# Design review: a nanobody against a Fundidesulfovibrio TNase-like protein

The nanobody covers a mostly helical surface of its target, a TNase-like domain-containing protein from Fundidesulfovibrio. Exposed leucines form the middle of this patch, with tyrosines and positively charged side chains around them.

Target sequence: MKTRLAAVFLLSVVAAQAWAFSGRVSNVHDGDTITVDGTRVRLYGIDAPELAQPGGHASRDFLASLVEGRSVEVKVVDTDAYGRKVGLVRAPGADDVNAAMVKAGHAWVYRKYCQNCYAMLLAEKLARYRSLGLWDEPGKPVPPWVWRKRHGRTR

Starting nanobody: QVQLQESGGGLVQAGGSLRLSCAASGTISSIEAVGWYRQAPGKERELVAGIIGEDYTFYADSVKSRFTISRDNAKNTVYLQMNSLKPEDTAVYYCAAALGALSPNAYWGQGTQVTVSS

Computed backbone of the complex, before any changes:
Amino acid sequence: MKTRLAAVFLLSVVAAQAWAFSGRVSNVHDGDTITVDGTRVRLYGIDAPELAQPGGHASRDFLASLVEGRSVEVKVVDTDAYGRKVGLVRAPGADDVNAAMVKAGHAWVYRKYCQNCYAMLLAEKLARYRSLGLWDEPGKPVPPWVWRKRHGRTR
Amino acid sequence: QVQLQESGGGLVQAGGSLRLSCAASGTISSIEAVGWYRQAPGKERELVAGIIGEDYTFYADSVKSRFTISRDNAKNTVYLQMNSLKPEDTAVYYCAAALGALSPNAYWGQGTQVTVSS
Repeated sequence: MKTRLAAVFLLSVVAAQAWAFSGRVSNVHDGDTITVDGTRVRLYGIDAPELAQPGGHASRDFLASLVEGRSVEVKVVDTDAYGRKVGLVRAPGADDVNAAMVKAGHAWVYRKYCQNCYAMLLAEKLARYRSLGLWDEPGKPVPPWVWRKRHGRTR
Repeated sequence: QVQLQESGGGLVQAGGSLRLSCAASGTISSIEAVGWYRQAPGKERELVAGIIGEDYTFYADSVKSRFTISRDNAKNTVYLQMNSLKPEDTAVYYCAAALGALSPNAYWGQGTQVTVSS
């Protein structure tokens, strides 16, 4: 007889999700910040290099290749101190854009403000192993939170 | 879908050894990497060891040289050999899989308790 795994299909709608919306991406600011139908959205659980930082333009361009000009879904999990919606982004061809940035070597996992981001740590290791993006350069890439401190930036 | 089942935990004296198993079932061909995580009471879950593909392995500094991860493809099982155990290794140990596509799958087994007594 067939097992009815569909009875466990009650996906726990993650209780941390406040709400979700869909919209067209009109701007990709950097590797972790986009505008969706006039709403600024920060990608939850990651930190991409700043535009002025080495790897910043490559990170922005990779995110743009996934989302720019497309309709995306945003699961909002927070609003940050700057009024940005902080969320998980789904796009055509990329069910988890946040993790795709890490897996491609274009962002760090940012655990300090993100519960349950542990799964992306294995994805980050995979990106380092494959020498992707940020990890393709000789030397050690500077994390964006270190770079911001050295250059007097808060975000 | 991938299902992961941990086993092999228990109580052991400091300096002792344990071998954990992570048996995988389901759609295994999409697994790119397997990681072992641990979580002690009141602490965040940490990635302690992993294996990518057939034989690329990595370890957290806190367990390097004491822990060895290996894979048995015939049994679809990943092992964590833990030697020279210390009380600070006491935790619930979880395995997780990074599946294909652009997203790591955060699928976790139930965990297996490891307790290292002084």

Every verdict on binding here rests on a computed assessment of predicted structures, with nothing measured. Residues are numbered sequentially along each chain, not by an antibody scheme.

In the starting model, binder Ala33, Phe58 and Ala98 gather around target Leu122. The binder's framework residues Tyr37, Arg45 and Trp108 meet target Tyr118, while its Leu47 rests on target Leu121. Further along the helix, binder Ile52 and Tyr56 lie against target Tyr129, and binder Glu32 forms a salt bridge with target Arg130.

All mutations are in the binder. Each mutant is made from, and compared with, the working design, meaning the best design so far.

## p.Gly35Lys + p.Ala101Ile

The mutant p.Gly35Lys + p.Ala101Ile ranks far worse than the starting design. Binder Gly35 in CDR1 only grazes target Leu122, as Ala101 in CDR3 does target Lys103. With both enlarged, the nanobody has no reliable placement. Crowding or a buried charge could be responsible, but the two mutations cannot be separated.

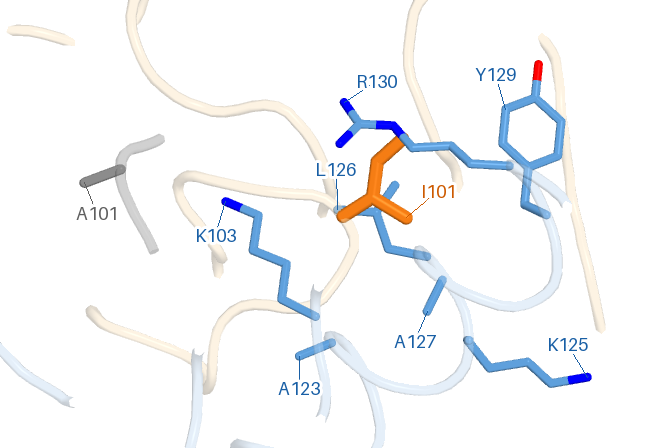
Binder p.Ala101Ile is overlaid on the earlier pose, with the old side chain gray, the new one orange and target residues, including Lys103 and Leu126, blue. The close-ups each come from a single predicted structure, whose polar contacts are dashed; the discussion ignores those that don't recur across predictions.

## p.Ala33Leu

On its own, p.Ala33Leu underperforms heavily in silico. The methyl group of binder Ala33 sits against target Leu122, and the leucine version yields no dependable complex. The chemistry stays nonpolar, so lack of room is the likely problem.

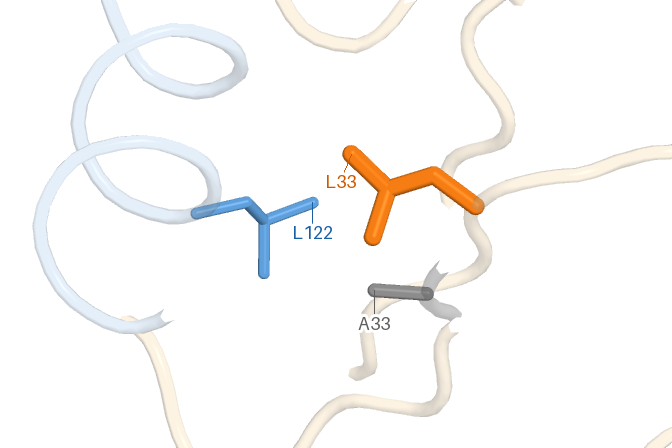
Binder p.Ala33Leu is shown beside target Leu122.

## p.Gly35Tyr

With p.Gly35Tyr, the design ranks far worse. The glycine's faint contact with target Leu122 might suggest a cavity to fill, yet adding a ring leaves the binding mode uncertain. Light contact does not necessarily mean usable space.

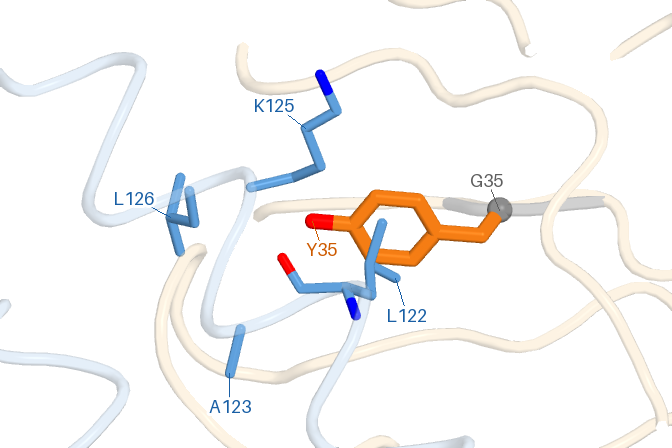
Binder p.Gly35Tyr is superimposed on the earlier pose near target Leu122 and Leu126.

## p.Phe58Trp + p.Pro104Tyr

Together, p.Phe58Trp + p.Pro104Tyr underperform by a wide margin in silico. Binder Phe58 in CDR2 leans on target Leu122 and Lys125, while binder Pro104 just brushes target Ala119. The mutant cannot be placed with confidence. Both mutations add bulk, and losing proline may also loosen CDR3, so either could be at fault.

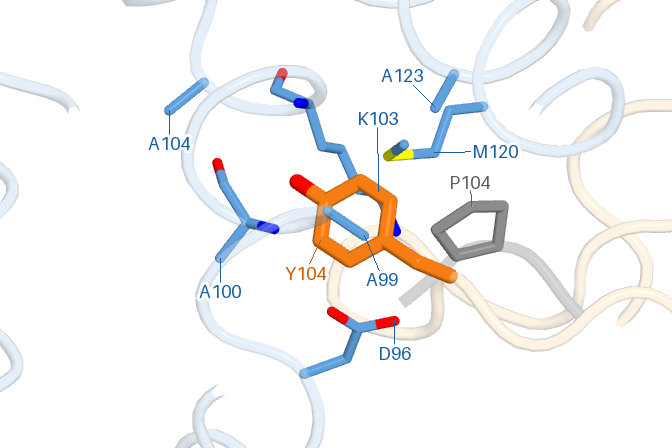
Binder p.Pro104Tyr is laid over the earlier pose among target residues including Ala99, Ala100 and Lys103.

## p.Glu32Val + p.Tyr56Leu

The pair p.Glu32Val + p.Tyr56Leu ranks far worse. Valine cannot reproduce the salt bridge from binder Glu32 to target Arg130, and leucine removes the ring that lies against target Tyr129. Either loss might matter, and the predicted complex is too uncertain to say which.

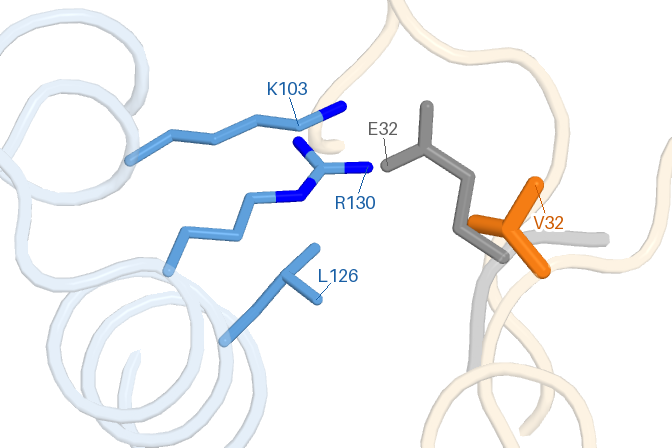
Binder p.Glu32Val is overlaid on the earlier pose with target Lys103, Leu126 and Arg130.

## p.Gly35Trp

In silico, p.Gly35Trp underperforms severely. The largest side chain replaces a glycine that skims target Leu122, and no convincing arrangement emerges. Taken with the tyrosine result, this suggests that the target helix approaches too closely to allow bulk here.

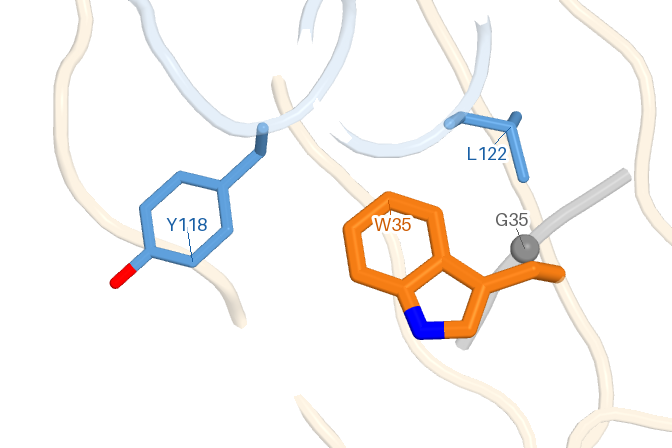
Binder p.Gly35Trp appears with target Tyr118 and Leu122.

## p.Phe58Gln + p.Leu99Gln

Combining p.Phe58Gln + p.Leu99Gln gives a mutant that ranks far worse. Polar amides replace the binder's ring on target Leu122 and Lys125 and a leucine that scarcely reaches target Lys103. The new contacts cannot be modelled reliably. Phe58 has more contact to lose, although this mutant does not isolate its effect.

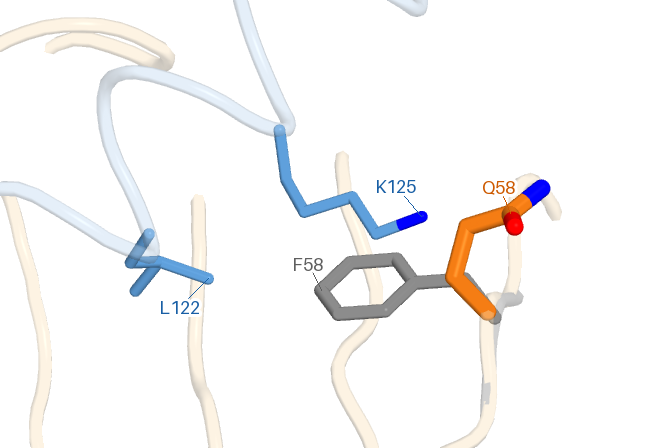
Binder p.Phe58Gln is set onto the earlier pose beside target Leu122 and Lys125.

## p.Tyr56His

The p.Tyr56His mutant outperforms the starting design in silico and becomes the working design. Histidine lies against target Tyr129 just as the tyrosine does, keeping a flat ring at this CDR2 position. The smaller ring may fit more comfortably, but the contacts alone do not explain the gain.

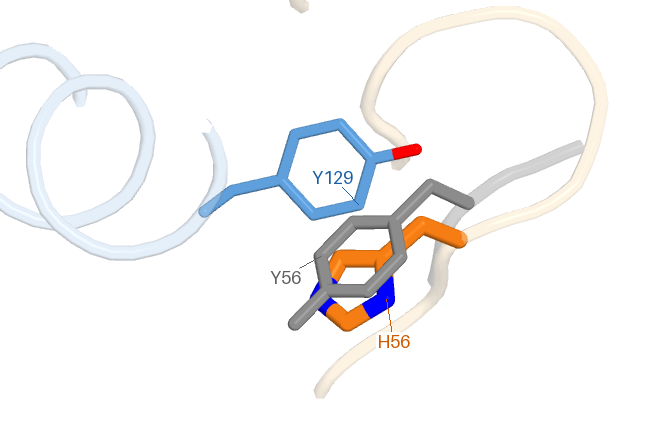
Binder p.Tyr56His is shown with target Tyr129.

## p.Phe58Asp

Against the new working design, p.Phe58Asp ranks far worse. Nearby target Lys125 might seem to invite an acid, but the mutant finds no trustworthy position. Aspartate is short and charged, probably a poor substitute for a ring that also covers target Leu122.

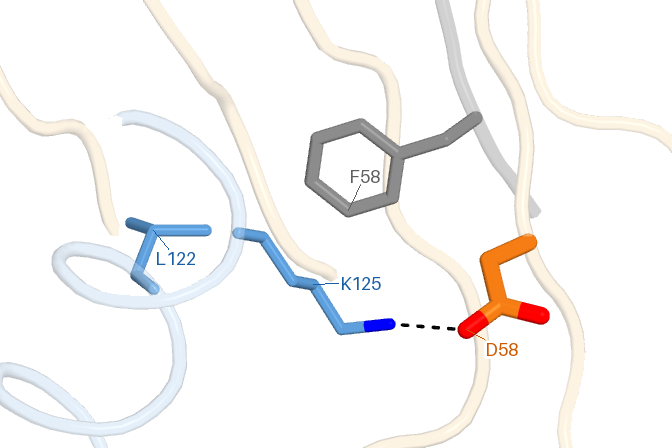
Binder p.Phe58Asp is drawn with target Leu122 and Lys125.

## p.Glu32Trp

Introducing p.Glu32Trp makes the design underperform sharply in silico. Binder Glu32 touches target Leu126 and pairs with target Arg130, whereas the tryptophan version has no well-defined complex. The lost charge pair is a plausible cause, and added bulk may contribute.

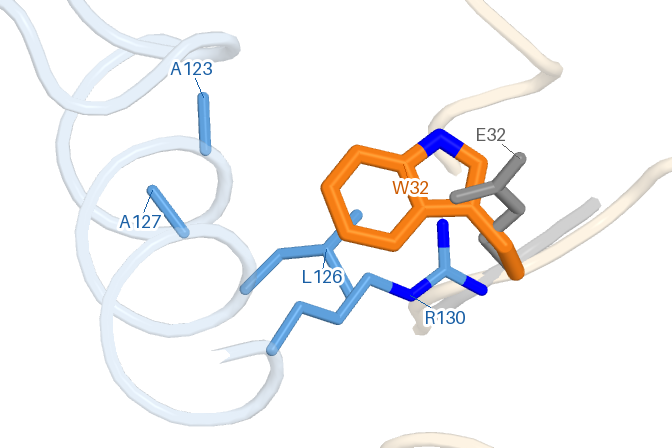
Binder p.Glu32Trp is superimposed on the earlier pose near target Leu126 and Arg130.

## p.Ala98Leu

With p.Ala98Leu, the design ranks better, and the mutation is carried forward alongside His56. The alanine contacts target Leu122, while leucine extends to target Ala123 as well. Binder Pro104 also settles against target Ala99 and Ala100, although binder Tyr37 loses a hydrogen bond to the backbone of target Leu122. Broader nonpolar contact appears to outweigh that loss.

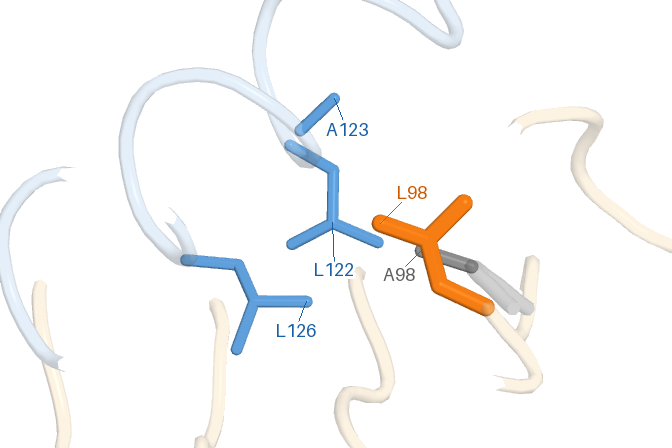
Binder p.Ala98Leu is shown with target Leu122, Ala123 and Leu126.

## p.Leu98Ile

The p.Leu98Ile mutant ranks about level with the working design, so Leu98 stays. Isoleucine keeps the contacts with target Leu122 and Ala123 and adds one with target Lys103. Where the side chain branches seems to matter little.

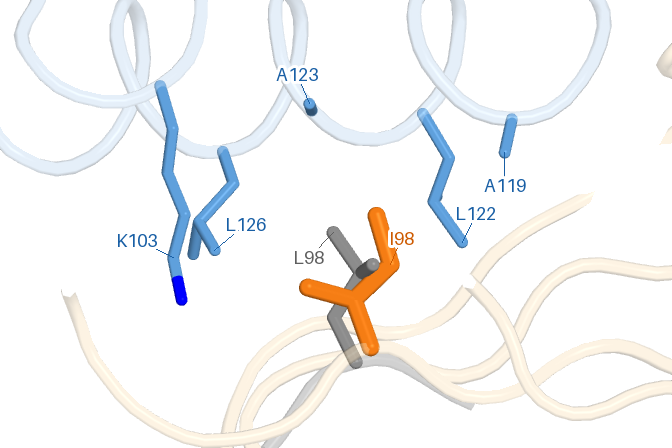
Binder p.Leu98Ile appears among target residues including Lys103, Leu122 and Ala123.

## p.Ser103Thr

Making p.Ser103Thr leaves the ranking essentially unchanged, and the mutation is not kept. Binder Ser103 hydrogen-bonds through its backbone to target Lys103. Threonine instead nestles against the target loop from Ala94 to Asp96 and bonds to the backbone of Asp95, apparently an even trade.

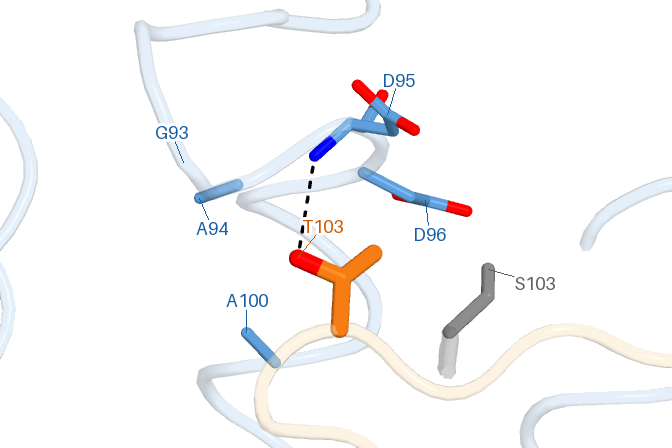
Binder p.Ser103Thr is shown near target Ala94, Asp95 and Asp96, with the old binder laid onto the new pose.

## p.Phe58Arg

The p.Phe58Arg mutant greatly underperforms in silico. A flexible, positive side chain replaces the ring on target Leu122 and Lys125, and the nanobody's placement becomes unreliable. Repulsion from the lysine is possible, but since aspartate also fares badly, lost nonpolar contact is the simpler explanation.

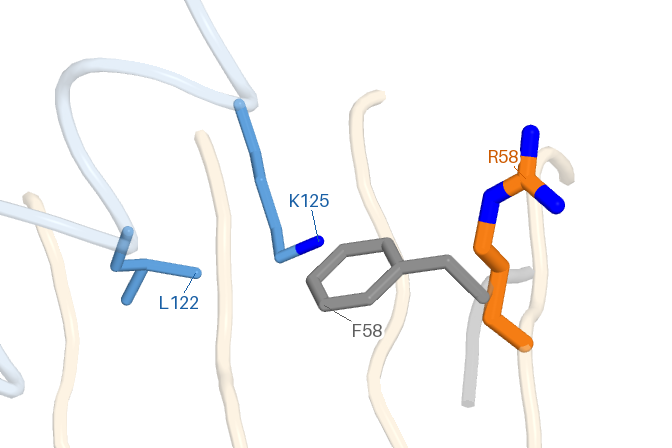
Binder p.Phe58Arg is drawn beside target Leu122 and Lys125.

## p.Leu98Arg

With p.Leu98Arg, the design ranks about the same, and leucine is retained. Arginine lies along target Leu122, Ala123 and Leu126 but brings its charge close to target Lys103.

Elsewhere, binder Ala33 and Ala101 gain contact with target Leu126, and binder Tyr37 regains its bond to the target's Leu122 backbone. Binder Phe58, Leu99 and Pro104 lose their respective links to target Leu122, Lys103 and Ala99. Arginine's hydrocarbon stem probably stands in for leucine, with the other changes roughly cancelling.

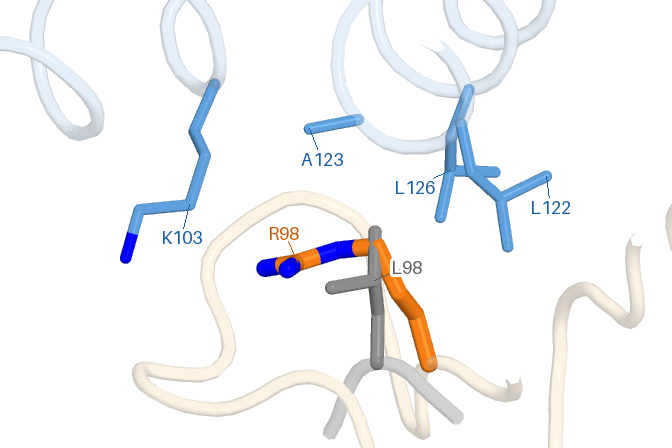
Binder p.Leu98Arg is shown with target Lys103, Leu122, Ala123 and Leu126.

## p.Phe58Tyr

The p.Phe58Tyr mutant ranks worse and is set aside. Tyrosine still meets target Lys125 but loses target Leu122, and binder Pro104 parts from target Ala99. New contacts from binder Leu47 to target Lys125 and from binder Leu98 to target Leu126 do not compensate. The added hydroxyl may shift the ring off the nonpolar patch.

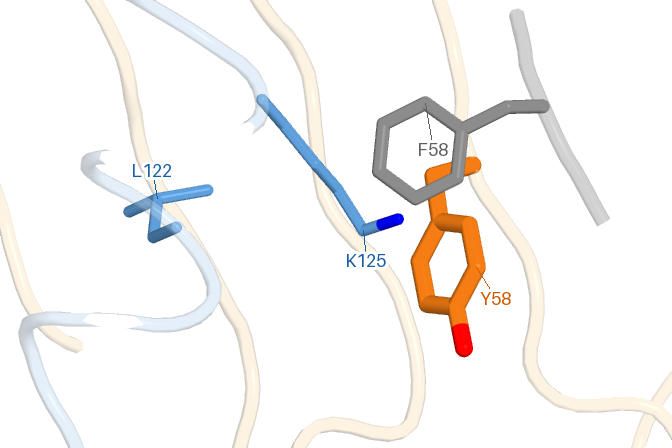
Binder p.Phe58Tyr appears next to target Leu122 and Lys125.

## p.Asn105Ser + p.Ala106Leu

The double mutant p.Asn105Ser + p.Ala106Leu outperforms the working design in silico, and both mutations are kept. Binder position 105 stays peripheral, trading slight contact with target Asp95 and Asp96 for slight contact with Ala119. Binder Ala106 hardly reaches target Ala119, whereas leucine rests against both it and Tyr118.

Target Lys103 gains a salt bridge to binder Glu32 and a hydrogen bond to the backbone of binder Ala101, while losing those to binder Leu99 and Ser103. Target Ala119 gains binder Leu98 as a partner and loses Trp108. The new leucine and salt bridge plausibly help, but neither mutation is tested alone.

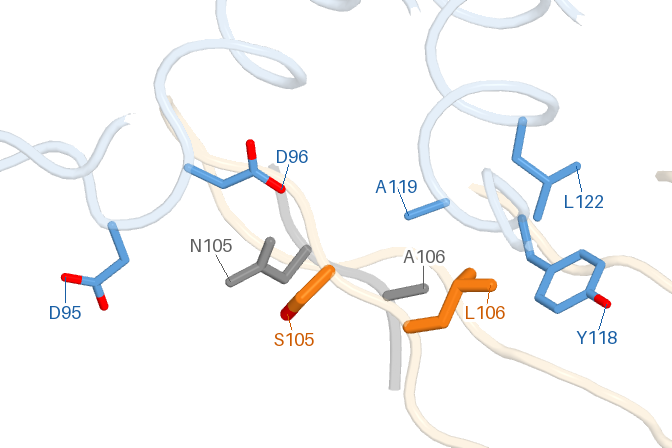
Binder p.Asn105Ser + p.Ala106Leu is shown with target Asp95, Asp96, Tyr118, Ala119 and Leu122.

## The final design: p.Tyr56His + p.Ala98Leu + p.Asn105Ser + p.Ala106Leu

The best design overall carries these four mutations. It ranks far better than the start, and its interface is predicted with confidence.

Final nanobody: QVQLQESGGGLVQAGGSLRLSCAASGTISSIEAVGWYRQAPGKERELVAGIIGEDHTFYADSVKSRFTISRDNAKNTVYLQMNSLKPEDTAVYYCAALLGALSPSLYWGQGTQVTVSS

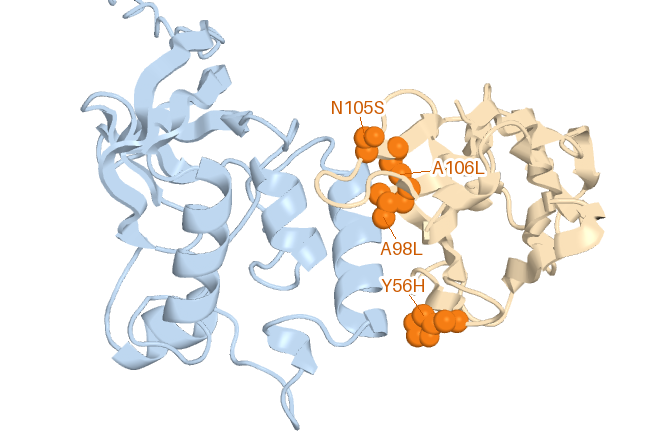
The whole final complex shows the target in pale blue and the binder in pale orange, with side chains that differ from the start as orange spheres.

## What this target wants from a binder

The predictions favor nonpolar cover along the target helix from Tyr118 to Tyr129, centred on Leu122. At binder position 58 they prefer phenylalanine to every alternative tried, even tyrosine. Binder position 98 benefits from a side chain that reaches target Ala123, with leucine, isoleucine and arginine ranking alike. Binder Leu106, introduced with Ser105, joins framework Tyr37, Arg45 and Trp108 around target Tyr118. At the other end, binder Ile52 and His56 cover target Tyr129, with histidine favored over tyrosine.

At the polar rim, the models favor keeping binder Glu32, which pairs with target Lys103 and Arg130, and they accept serine or threonine at binder position 103. They argue against bulk at binder positions 33 and 35, charge at 58 and removal of the acid at 32. Among the positions tried, the room for larger nonpolar side chains appears to lie in CDR3, at 98 and 106.